The target is thioredoxin from Bacteria.

Target sequence: MALEVTDASFASDIIESGKPAMVDFWAVWCGPCRMVGPVVEELATEYQGKAVIGKVDVDTNQEVAAKYGIRNIPTILFFKDGEVVDKVVGVVPKEQLVEKLNAIL

Starting binder sequence: GKEEIIARLREVLEQVRQSPNLSEKQRKFLEMAGEQILEEADEMTEEELEEEYEQYAEQARFLMGLKDD

Computed backbone of the complex, before any changes:
């Protein structure tokens, strides 16, 4: 399952993890986010041990959302060595996410 | 120029603040996002600001149920 990441845990879960990461920023009121969520959960299973696959609810984690300039949802950020190295805004095919994940392993 | 883009962004923000079609959480998110673009506008090029505006406005109008016309 995708890791639920919060304002309090973001640094340890993502930045300091020692692994590349993909983080899905979403909200309950976001219709398109419901299309992305299942894909993110599939990737969490497929990349277990290889990358951290996380999700952040922007309604309850406003500090992280603001820090990374999350102004549109869904937005997915890709992290390598504690830095954002790629970004996807909106709904995209699973294959695009796979390509971006494999590029940062 | 950037002043025209900023004026358009402020108009969309006013629509967001007054819209009867947004939930409290949707309004809060859209206000935060729009205000952040305004705060950072001086650090953006005109092209960056226009792109941020277009993405913001599209999302805001969609959630408000507004047509482009």
């Amino acid at each position: 399952m995708a890791l639920e990441v919060t304002d309090a845990s973001f640094a340890s879960d993502i930045i300091e993890s020692g692994k590349p990461a993909m983080v899905d920023f979403w909200a309950v009121w976001c219709g398109p986010c419901r299309m992305v969520g299942p894909v993110v959960e599939e990737l969490a299973t497929e990349y277990q041990g290889k990358a951290v696959i996380g999700k952040v609810d922007v309604d309850t984690n406003q500090e992280v959302a603001a820090k990374y300039g999350i102004r549109n949802i869904p937005t997915i950020l890709f992290f390598k060595d504690g830095e954002v190295v790629d970004k996807v805004v909106g709904v995209v095919p699973k294959e695009q996410l796979v390509e971006k994940l494999n590029a940062i392993l | 120029g950037k002043e025209e883009i900023i004026a358009r962004l402020r108009e969309v923000l006013e629509q967001v603040r007054q819209s009867p079609n947004l939930s409290e959480k949707q309004r809060k998110f859209l206000e935060m996002a729009g205000e952040q673009i305004l705060e950072e506008a001086d650090e953006m090029t005109e092209e960056e600001l226009e792109e941020e505006y277009e993405q913001y406005a599209e999302q805001a109008r969609f959630l408000m149920g507004l047509k482009d016309d």

Structures and binding effects alike are computed, not measured: a model generated each interface, and a scoring step then predicted how well it binds.

## Trial 1: position 26

Problem. The replacement Q26L, on the binder's second helix, is made in the starting design. Statement: it would impair recognition of the target. True?

Solution. True; recognition is predicted to be impaired, and by a wide margin. The starting design stays the best so far. Before the change, the binder's Gln26 lies against the target's Trp29, a loop residue. With Leu26 the model no longer places this part of the interface with confidence, so there is no new contact to read. Leu is branched and a little shorter than Gln, and that change of shape may matter here, but the contacts do not settle it.

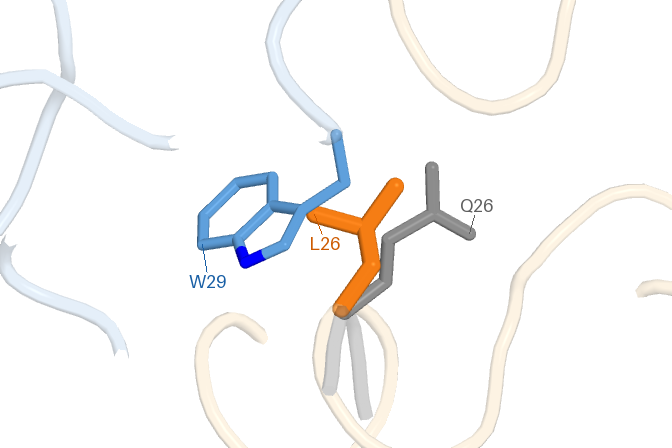
Close-up of Q26L, with the old side chain in gray, the new one in orange and the target's Trp29 in blue. Here and below, any dashes link polar atoms that lie close in one sampled model; only those that persist from model to model count as bonds in the text.

## Trial 2: position 25

Problem. Next door on the same binder helix, Lys25 is exchanged in the replacement K25V. Rate it as a modification to the binder's binding.

Solution. Harmful, most likely: the prediction is plainly worse, and Lys25 is kept. Lys25 sits against the target's Asp59, and Val25 still touches it. Elsewhere, the binder's Lys28 even gains a hydrogen bond to the target's Gln62. What disappears is a positive charge beside a negative one. Val is smaller and nonpolar and offers Asp59 nothing comparable, which is a likely reason for the drop.

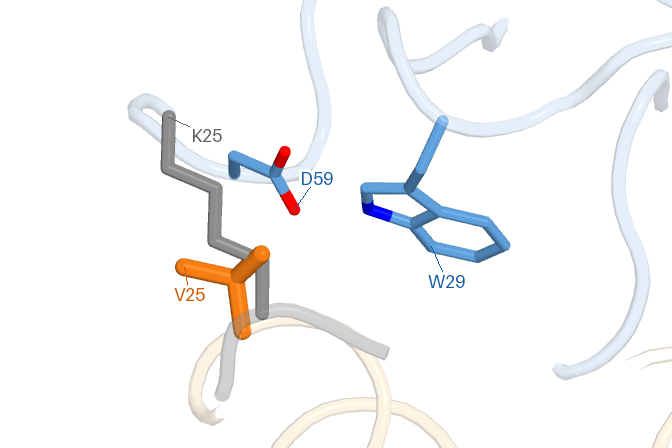
Close-up of K25V, with the target's Trp29 and Asp59.

## Trial 3: position 29

Problem. What happens to affinity for the target when F29M is introduced into the binder's second helix?

Solution. Affinity is predicted to fall, and steeply; Phe29 stays. In the best design so far, Phe29 touches five target residues: Trp29, Val58, Arg71, Asn72 and Ile73. With Met29 the model finds no placement it can trust. Both side chains are nonpolar, so greasiness alone is not enough. The likely loss is the broad, rigid aromatic ring, which a thin and flexible Met cannot replace.

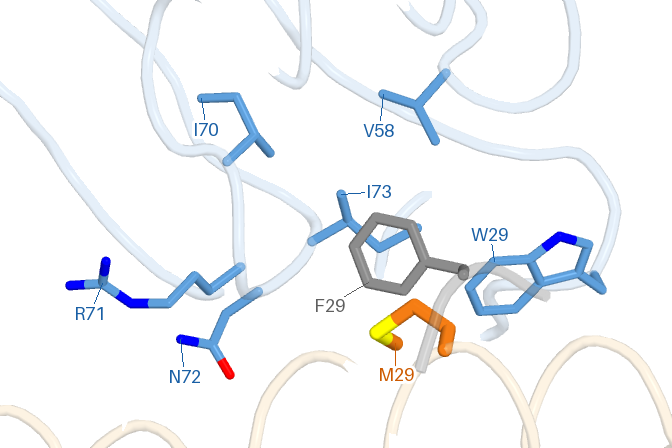
Close-up of F29M, with the target's Trp29, Val58, Ile70, Arg71, Asn72 and Ile73.

## Trial 4: position 26 again

Problem. With respect to the target, would you kindly say whether the Q26M variant is predicted to be an improvement on the best design so far?

Solution. No, the two are predicted to be roughly equal, and Gln26 is kept. Met26 lies against the target's Trp29 just as Gln26 does. Met is as nonpolar as the Leu of trial 1, so losing the polar amide cannot by itself explain that earlier failure. Met is, however, unbranched like Gln, which fits the idea that shape counts at this position.

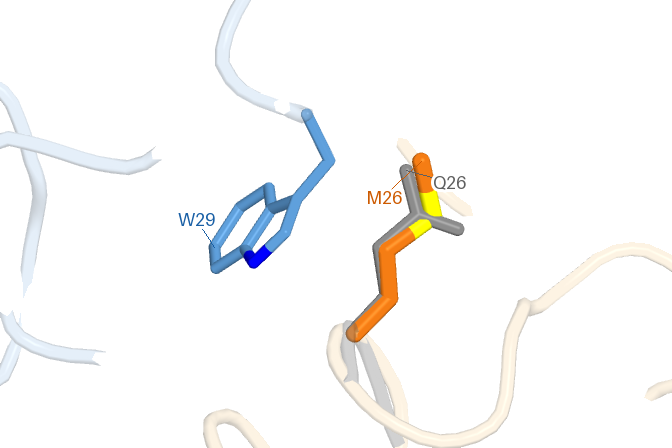
Close-up of Q26M, with the target's Trp29.

## Trial 5: position 56

Problem. The replacement Y56W falls on the binder's third helix. Statement: it would impair recognition of the target. True?

Solution. Not true; recognition is predicted to improve clearly, and Trp56 is carried forward. Yet the residue itself does little at the interface: Tyr56 only grazes the target's Asn72, and Trp56 only grazes Arg71. The other changes are mixed. The binder's Met32 now reaches the target's Gln62, Gln36 reaches Ala66, and the backbone of Gln55 hydrogen-bonds to Asn72. Against that, Phe29 loses Asn72 and Ile73, and the side chain of Gln59 loses its hydrogen bond to the backbone of Arg71. These contacts do not clearly explain the gain.

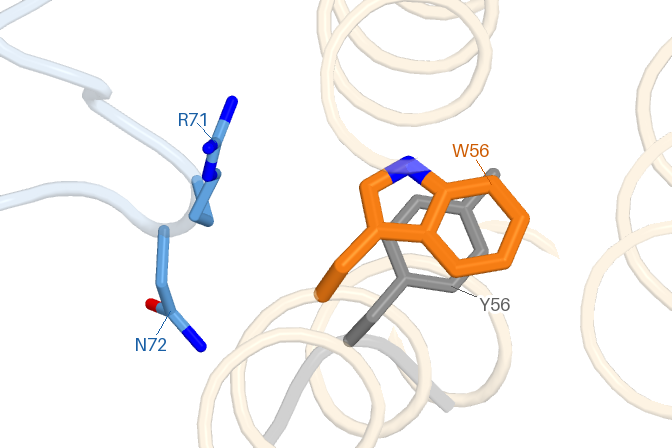
Close-up of Y56W, with the target's Arg71 and Asn72.

## Trial 6: position 55

Problem. Now working from the design with Trp56, rate Q55E as a modification to the binder's binding.

Solution. Beneficial, most likely: a clear improvement is predicted, and Glu55 joins Trp56 in the best design so far. Gln55 meets the target only through its backbone, which hydrogen-bonds to Asn72. Glu55 keeps that bond, adds a salt bridge with the target's Lys87, and lies against Arg71 and Val89. The binder's Phe62 also gains contact with Pro32, while Gln59 loses a hydrogen bond to Asn72. The likely benefit is a negative charge placed near positively charged Lys87 and Arg71.

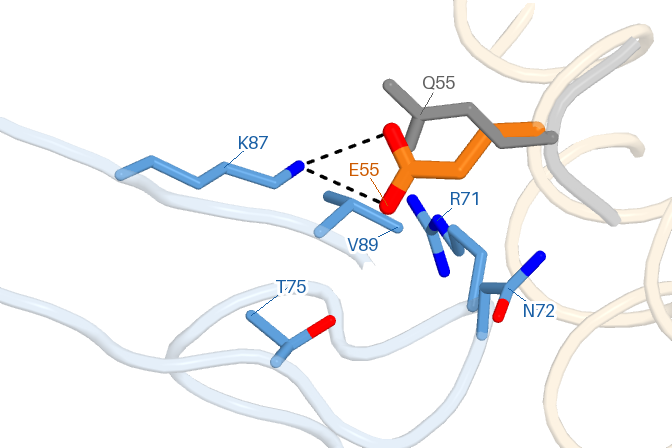
Close-up of Q55E, with the target's Arg71, Asn72, Thr75, Lys87 and Val89.

## Trial 7: position 36

Problem. What happens to affinity for the target when Q36N is introduced into the binder's second helix?

Solution. Affinity is predicted to hold steady, so Gln36 stays. The side chain of Gln36 hydrogen-bonds to the backbone of the target's Ala66 and to Arg71, and it also lies against Ala66. The shorter Asn36 keeps the bond to Arg71 but gives up both links to Ala66. Around it, the binder's Met32 shifts from Gln62 to Ala66, the backbone of Ala33 gains a hydrogen bond to Arg71, and Phe62 loses Pro32. Gains and losses may roughly cancel.

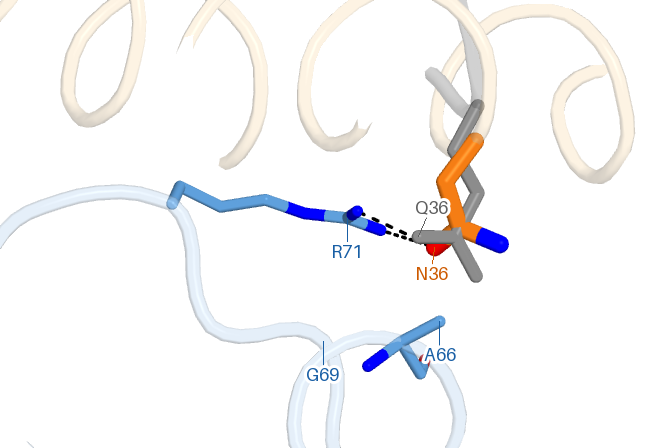
Close-up of Q36N, with the target's Ala66, Gly69 and Arg71.

## Trial 8: position 37

Problem. With respect to the target, would you kindly say whether the I37Q variant is predicted to be an improvement on the best design so far?

Solution. No, it is predicted to be a large step backward, and Ile37 is kept. Gln37 still touches the target's Arg71, as Ile37 does, so the direct contact looks preserved. Nearby, the binder's Glu55 no longer touches Arg71 or Val89, and Phe62 loses Pro32; in return, Glu52 lies against Arg71 and Gln59 hydrogen-bonds to Asn72. A plausible reason for the fall is that this spot prefers a nonpolar side chain to a polar amide.

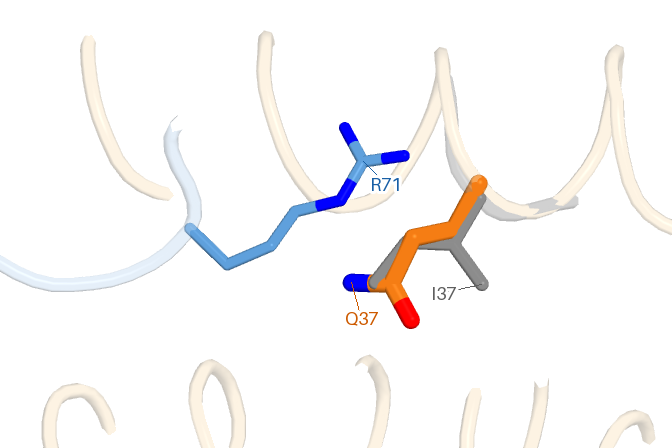
Close-up of I37Q, with the target's Arg71.

## Trial 9: position 33

Problem. Statement: A33R, also on the binder's second helix, would impair recognition of the target. True?

Solution. True; recognition is predicted to be badly impaired, and Ala33 remains. Small Ala33 rests against the target's Arg71. Arg33 touches Ala66 and Ile70 instead, and the binder's Phe29 loses its own contact with Ile70. The likely trouble is bulk: a long side chain is forced in where a very small one fitted, at some cost to its neighbor Phe29.

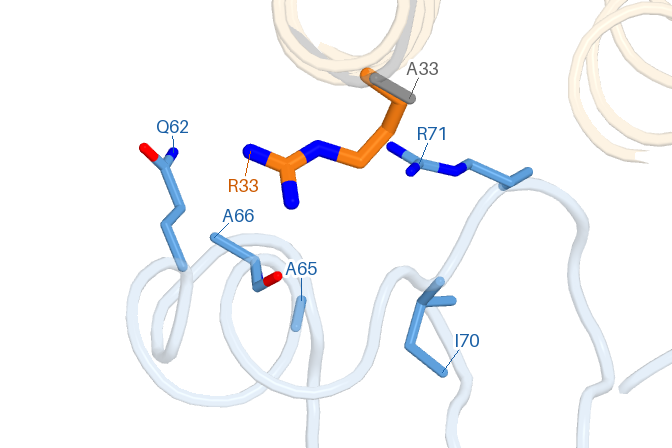
Close-up of A33R, with the target's Gln62, Ala65, Ala66, Ile70 and Arg71.

## Trial 10: position 55 again

Problem. Rate E55W as a modification to the binder's binding.

Solution. Harmful, most likely, and severely so by prediction; Glu55 stays. Glu55 has a salt bridge with the target's Lys87, contacts with Arg71 and Val89, and a backbone hydrogen bond to Asn72. For Trp55 the model gives no dependable placement. Trp is large and carries no charge, so it cannot pair with Lys87, which probably accounts for part of the loss.

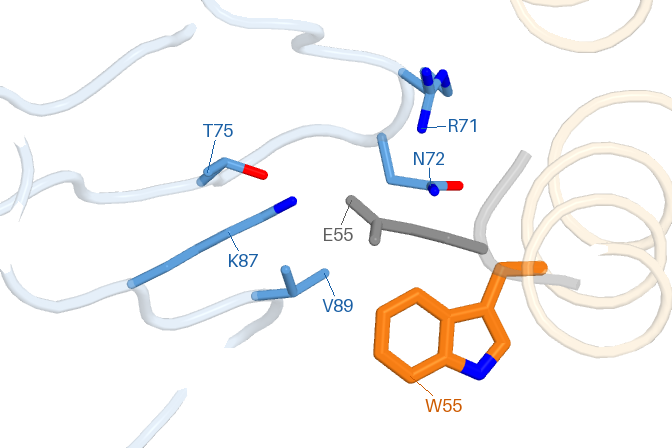
Close-up of E55W, with the target's Arg71, Asn72, Thr75, Lys87 and Val89.

## Trial 11: positions 33, 55 and 59

Problem. Three replacements arrive together: A33N on the binder's second helix, and E55D and Q59K on its third. What happens to affinity for the target?

Solution. Affinity is predicted to fall sharply, and none of the three is carried forward. Beforehand, Ala33 touches the target's Arg71, Glu55 pairs with Lys87, and Gln59 lies against Asn72 while its side chain hydrogen-bonds to the backbone of Ile73. Afterward, the model places none of the new residues with confidence. Since the three were never tried separately, the blame cannot be divided among them.

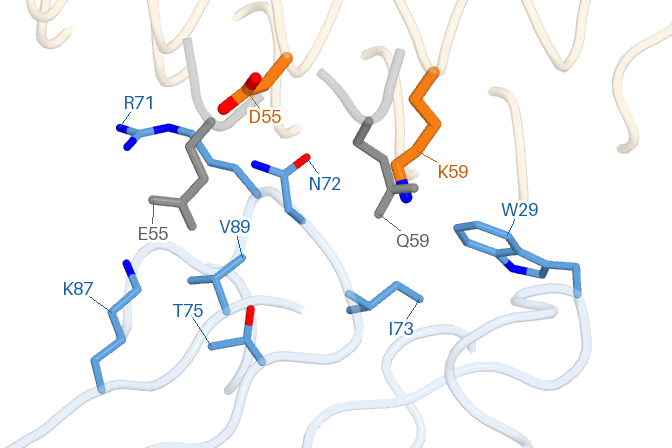
Close-up of Q59K and E55D, with the target's Trp29, Arg71, Asn72, Ile73, Thr75, Lys87 and Val89.

## Trial 12: position 25 again

Problem. With respect to the target, would you kindly say whether the K25D variant is predicted to be an improvement on the best design so far?

Solution. No, it is predicted to be a step backward, and Lys25 is kept. Lys25 now touches both Trp29 and Asp59 of the target. Asp25 keeps only Asp59, and there it sets one negative charge beside another. The binder's Phe29 gains contact with Asn72, but that does not rescue the prediction. Repulsion between like charges is the likely reason.

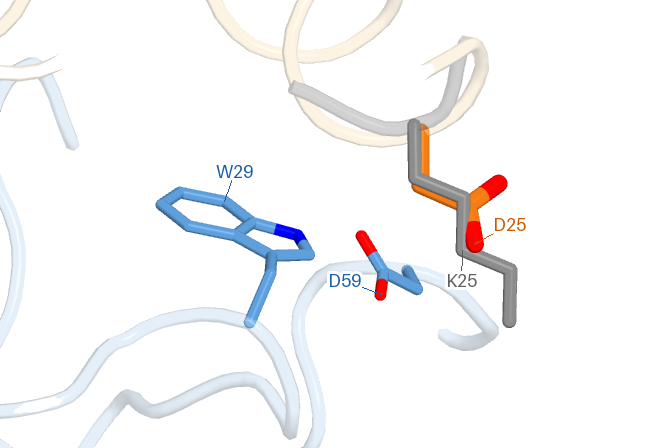
Close-up of K25D, with the target's Trp29 and Asp59.

## Trial 13: positions 36, 37 and 40

Problem. Q36N, I37L and E40K are made together on the binder's second helix. Statement: the set would impair recognition of the target. True?

Solution. Not true; recognition is predicted to improve clearly, and all three are carried forward. Asn36 keeps its contact with the target's Ala66 and its hydrogen bond to Arg71, but loses the bond to the backbone of Ala66. Leu37 touches Arg71 as Ile37 did. Lys40 gives up Glu40's salt bridge with Arg71 and puts a like charge near it. Elsewhere, the binder's Met32 gains Ala66, the backbone of Ala33 bonds to Arg71 as its side chain lets go, and Glu55 loses Arg71 and Val89. Q36N alone was neutral in trial 7, but the benefit cannot be assigned within the set, and the contacts do not explain it.

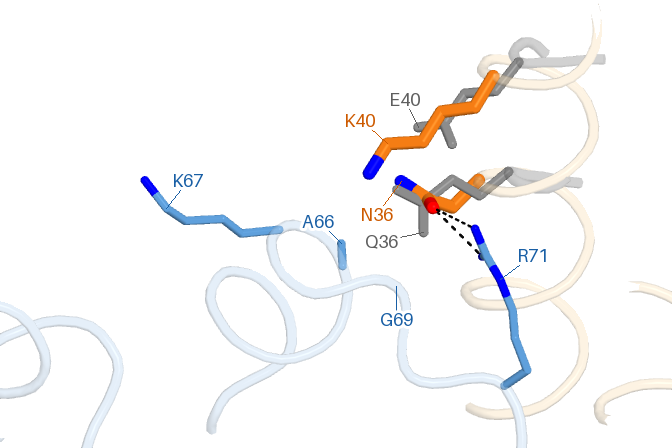
Close-up of Q36N and E40K, with the target's Ala66, Lys67, Gly69 and Arg71.

## Trial 14: position 26, a third residue

Problem. Rate Q26E as a modification to the binder's binding.

Solution. Neutral, most likely; Gln26 stays. Glu26 still lies against the target's Trp29, and the side chain of the binder's Lys40 picks up a hydrogen bond to the backbone of Ala66. Glu is close to Gln in size and likewise unbranched, so the contact with Trp29 probably survives the added charge.

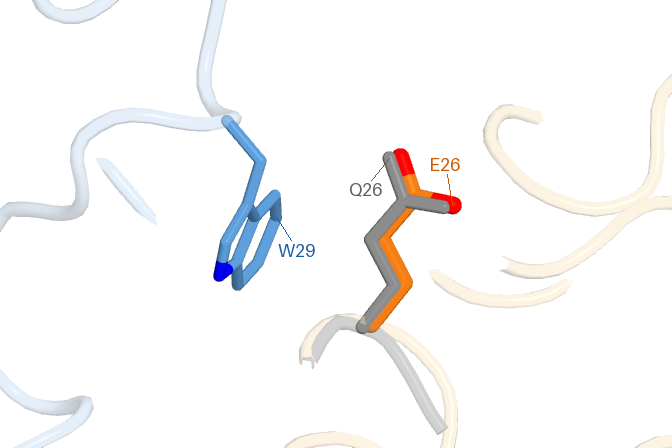
Close-up of Q26E, with the target's Trp29.

## Trial 15: positions 52, 58 and 59

Problem. What happens to affinity for the target when E52M, E58W and Q59W are introduced together on the binder's third helix?

Solution. Affinity is predicted to drop heavily, and all three are dropped. Glu52 has a salt bridge with the target's Arg71, Glu58 only grazes Asn72, and Gln59 touches Asn72 and hydrogen-bonds to the backbone of Ile73. None of the new residues gets a reliable placement. Met52 cannot form the salt bridge, which may contribute, but the set does not show which replacement does the harm.

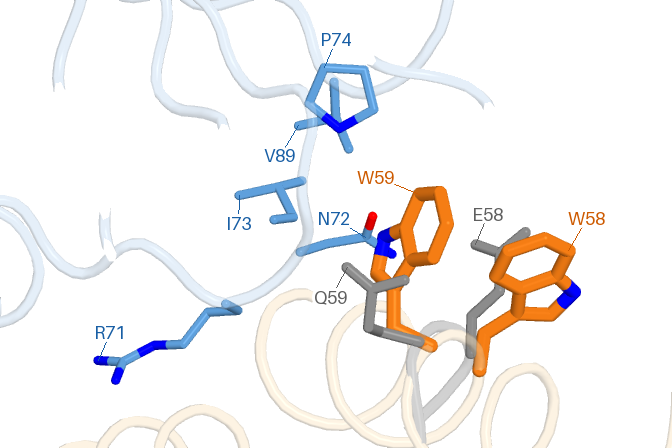
Close-up of Q59W and E58W, the variant laid onto the earlier design's pose, with the target's Arg71, Asn72, Ile73, Pro74 and Val89.

## Trial 16: position 63

Problem. With respect to the target, would you kindly say whether the L63M variant, on the binder's third helix, is predicted to be an improvement on the best design so far?

Solution. No, a large step backward is predicted, and Leu63 is kept. Leu63 lies against the target's Trp29, and so does Met63. Both are nonpolar and similar in size, so the contacts leave the size of the drop unexplained. The difference between a branched side chain and a flexible, unbranched one is a possible cause, no more.

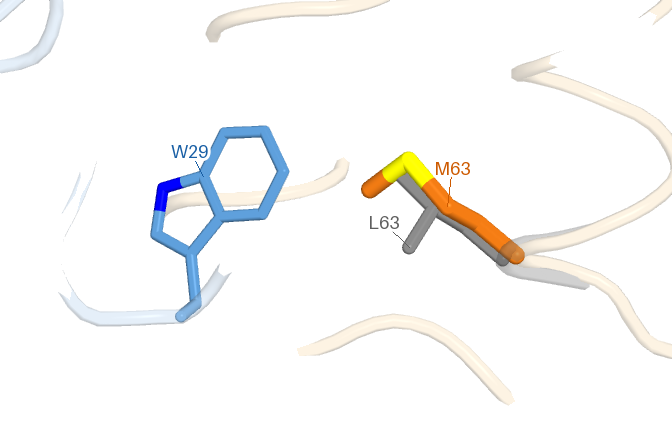
Close-up of L63M, with the target's Trp29.

## Trial 17: position 40

Problem. Statement: K40D would impair recognition of the target. True?

Solution. True; recognition is predicted to be plainly impaired, and Lys40 stays. The contacts suggest the opposite. Lys40 sits near the like-charged Arg71 of the target, whereas Asp40 forms a salt bridge with it, and the binder's Glu52 gains one with Lys87. The result has no explanation in these contacts. It is a useful warning that an added salt bridge does not guarantee a better prediction.

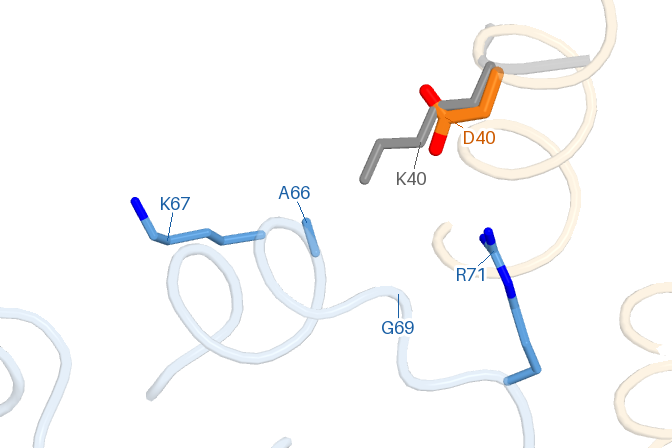
Close-up of K40D, with the target's Ala66, Lys67, Gly69 and Arg71.

## Trial 18: position 25, a third residue

Problem. Rate K25H as a modification to the binder's binding.

Solution. Neutral, most likely; Lys25 is kept. His25 holds on to the target's Asp59 but loses Trp29. Unlike Val, His is polar and can carry a positive charge, and unlike Asp it does not repel Asp59. That may be why it is tolerated.

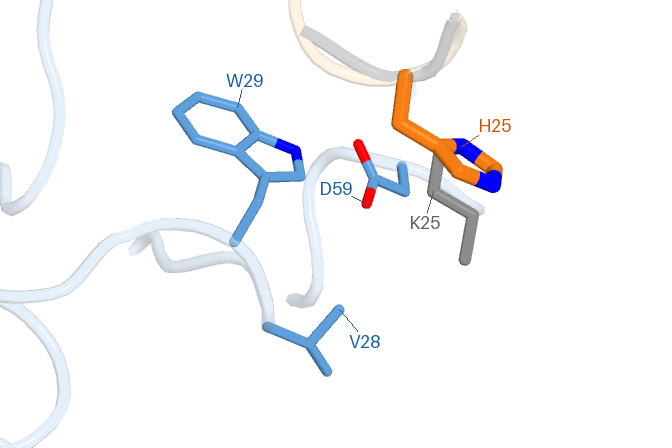
Close-up of K25H, with the target's Val28, Trp29 and Asp59.

## Trial 19: position 26, Met revisited

Problem. Q26M returns, this time in a design that also carries Asn36, Leu37, Lys40, Glu55 and Trp56. What happens to affinity for the target?

Solution. Affinity is predicted to hold steady, as in trial 4, and Gln26 stays. Met26 again lies against the target's Trp29. The later replacements do not change the verdict, which suggests that this contact accepts either side chain.

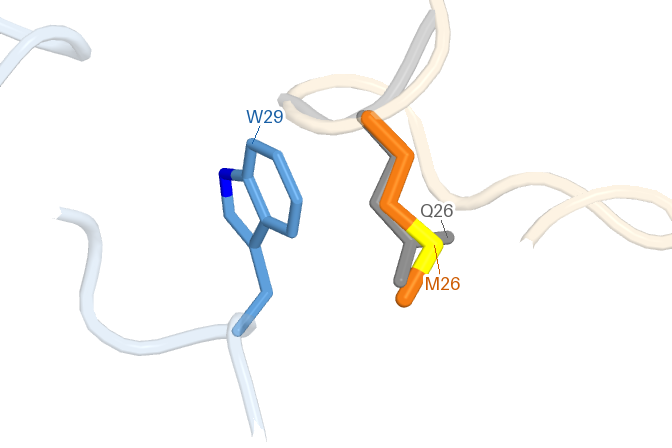
Close-up of Q26M, with the target's Trp29.

## The best design overall

The best design is the one reached in trial 13. It differs from the start by Q36N, I37L, E40K, Q55E and Y56W, and is predicted to bind far better than the starting design.

Final binder sequence: GKEEIIARLREVLEQVRQSPNLSEKQRKFLEMAGENLLEKADEMTEEELEEEYEEWAEQARFLMGLKDD

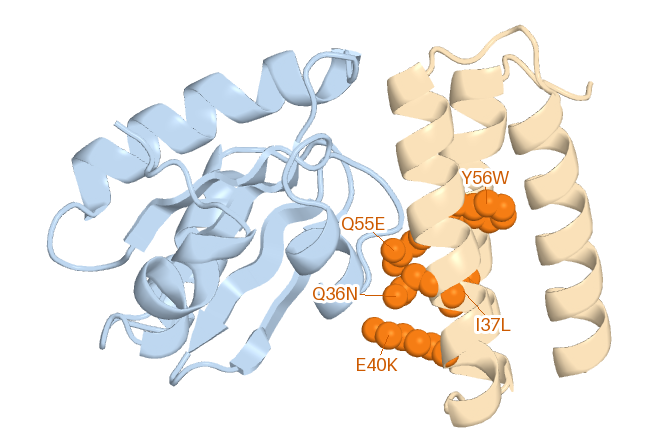
The whole final complex, with the target in pale blue, the binder in pale orange and the side chains that differ from the start as orange spheres.

## What this target wants from a binder

The predictions favor a binder that covers the target's Trp29 and the loop around Arg71, Asn72 and Ile73 with two helices.

Phe29 is the center of the second helix: keep the aromatic ring, since Met fails there. Leu63 should also stay, although why Met fails is unclear. Position 26 accepts Gln, Met or Glu against Trp29, but not Leu. Position 25, beside the target's Asp59, suits Lys or His; avoid Asp and Val.

Near Arg71, position 33 wants to stay small, as Arg is strongly disfavored. Position 37 favors a nonpolar side chain: Ile works, Leu works within a successful set, and Gln does not. Position 36 takes Gln or Asn. At position 40, Lys is preferred to Asp despite its charge, though its advantage over Glu was seen only in combination.

On the third helix, Glu55 suits the positive Lys87, and an uncharged Trp there is strongly disfavored. Trp56 is preferred to Tyr for reasons the contacts leave open. Glu52 and Gln59 are best left alone, with some doubt, because they were changed only alongside other residues.

The general lesson is to match charge and shape locally, and not to judge a replacement by its contact count: several variants keep their direct contact and are still predicted to bind much less well.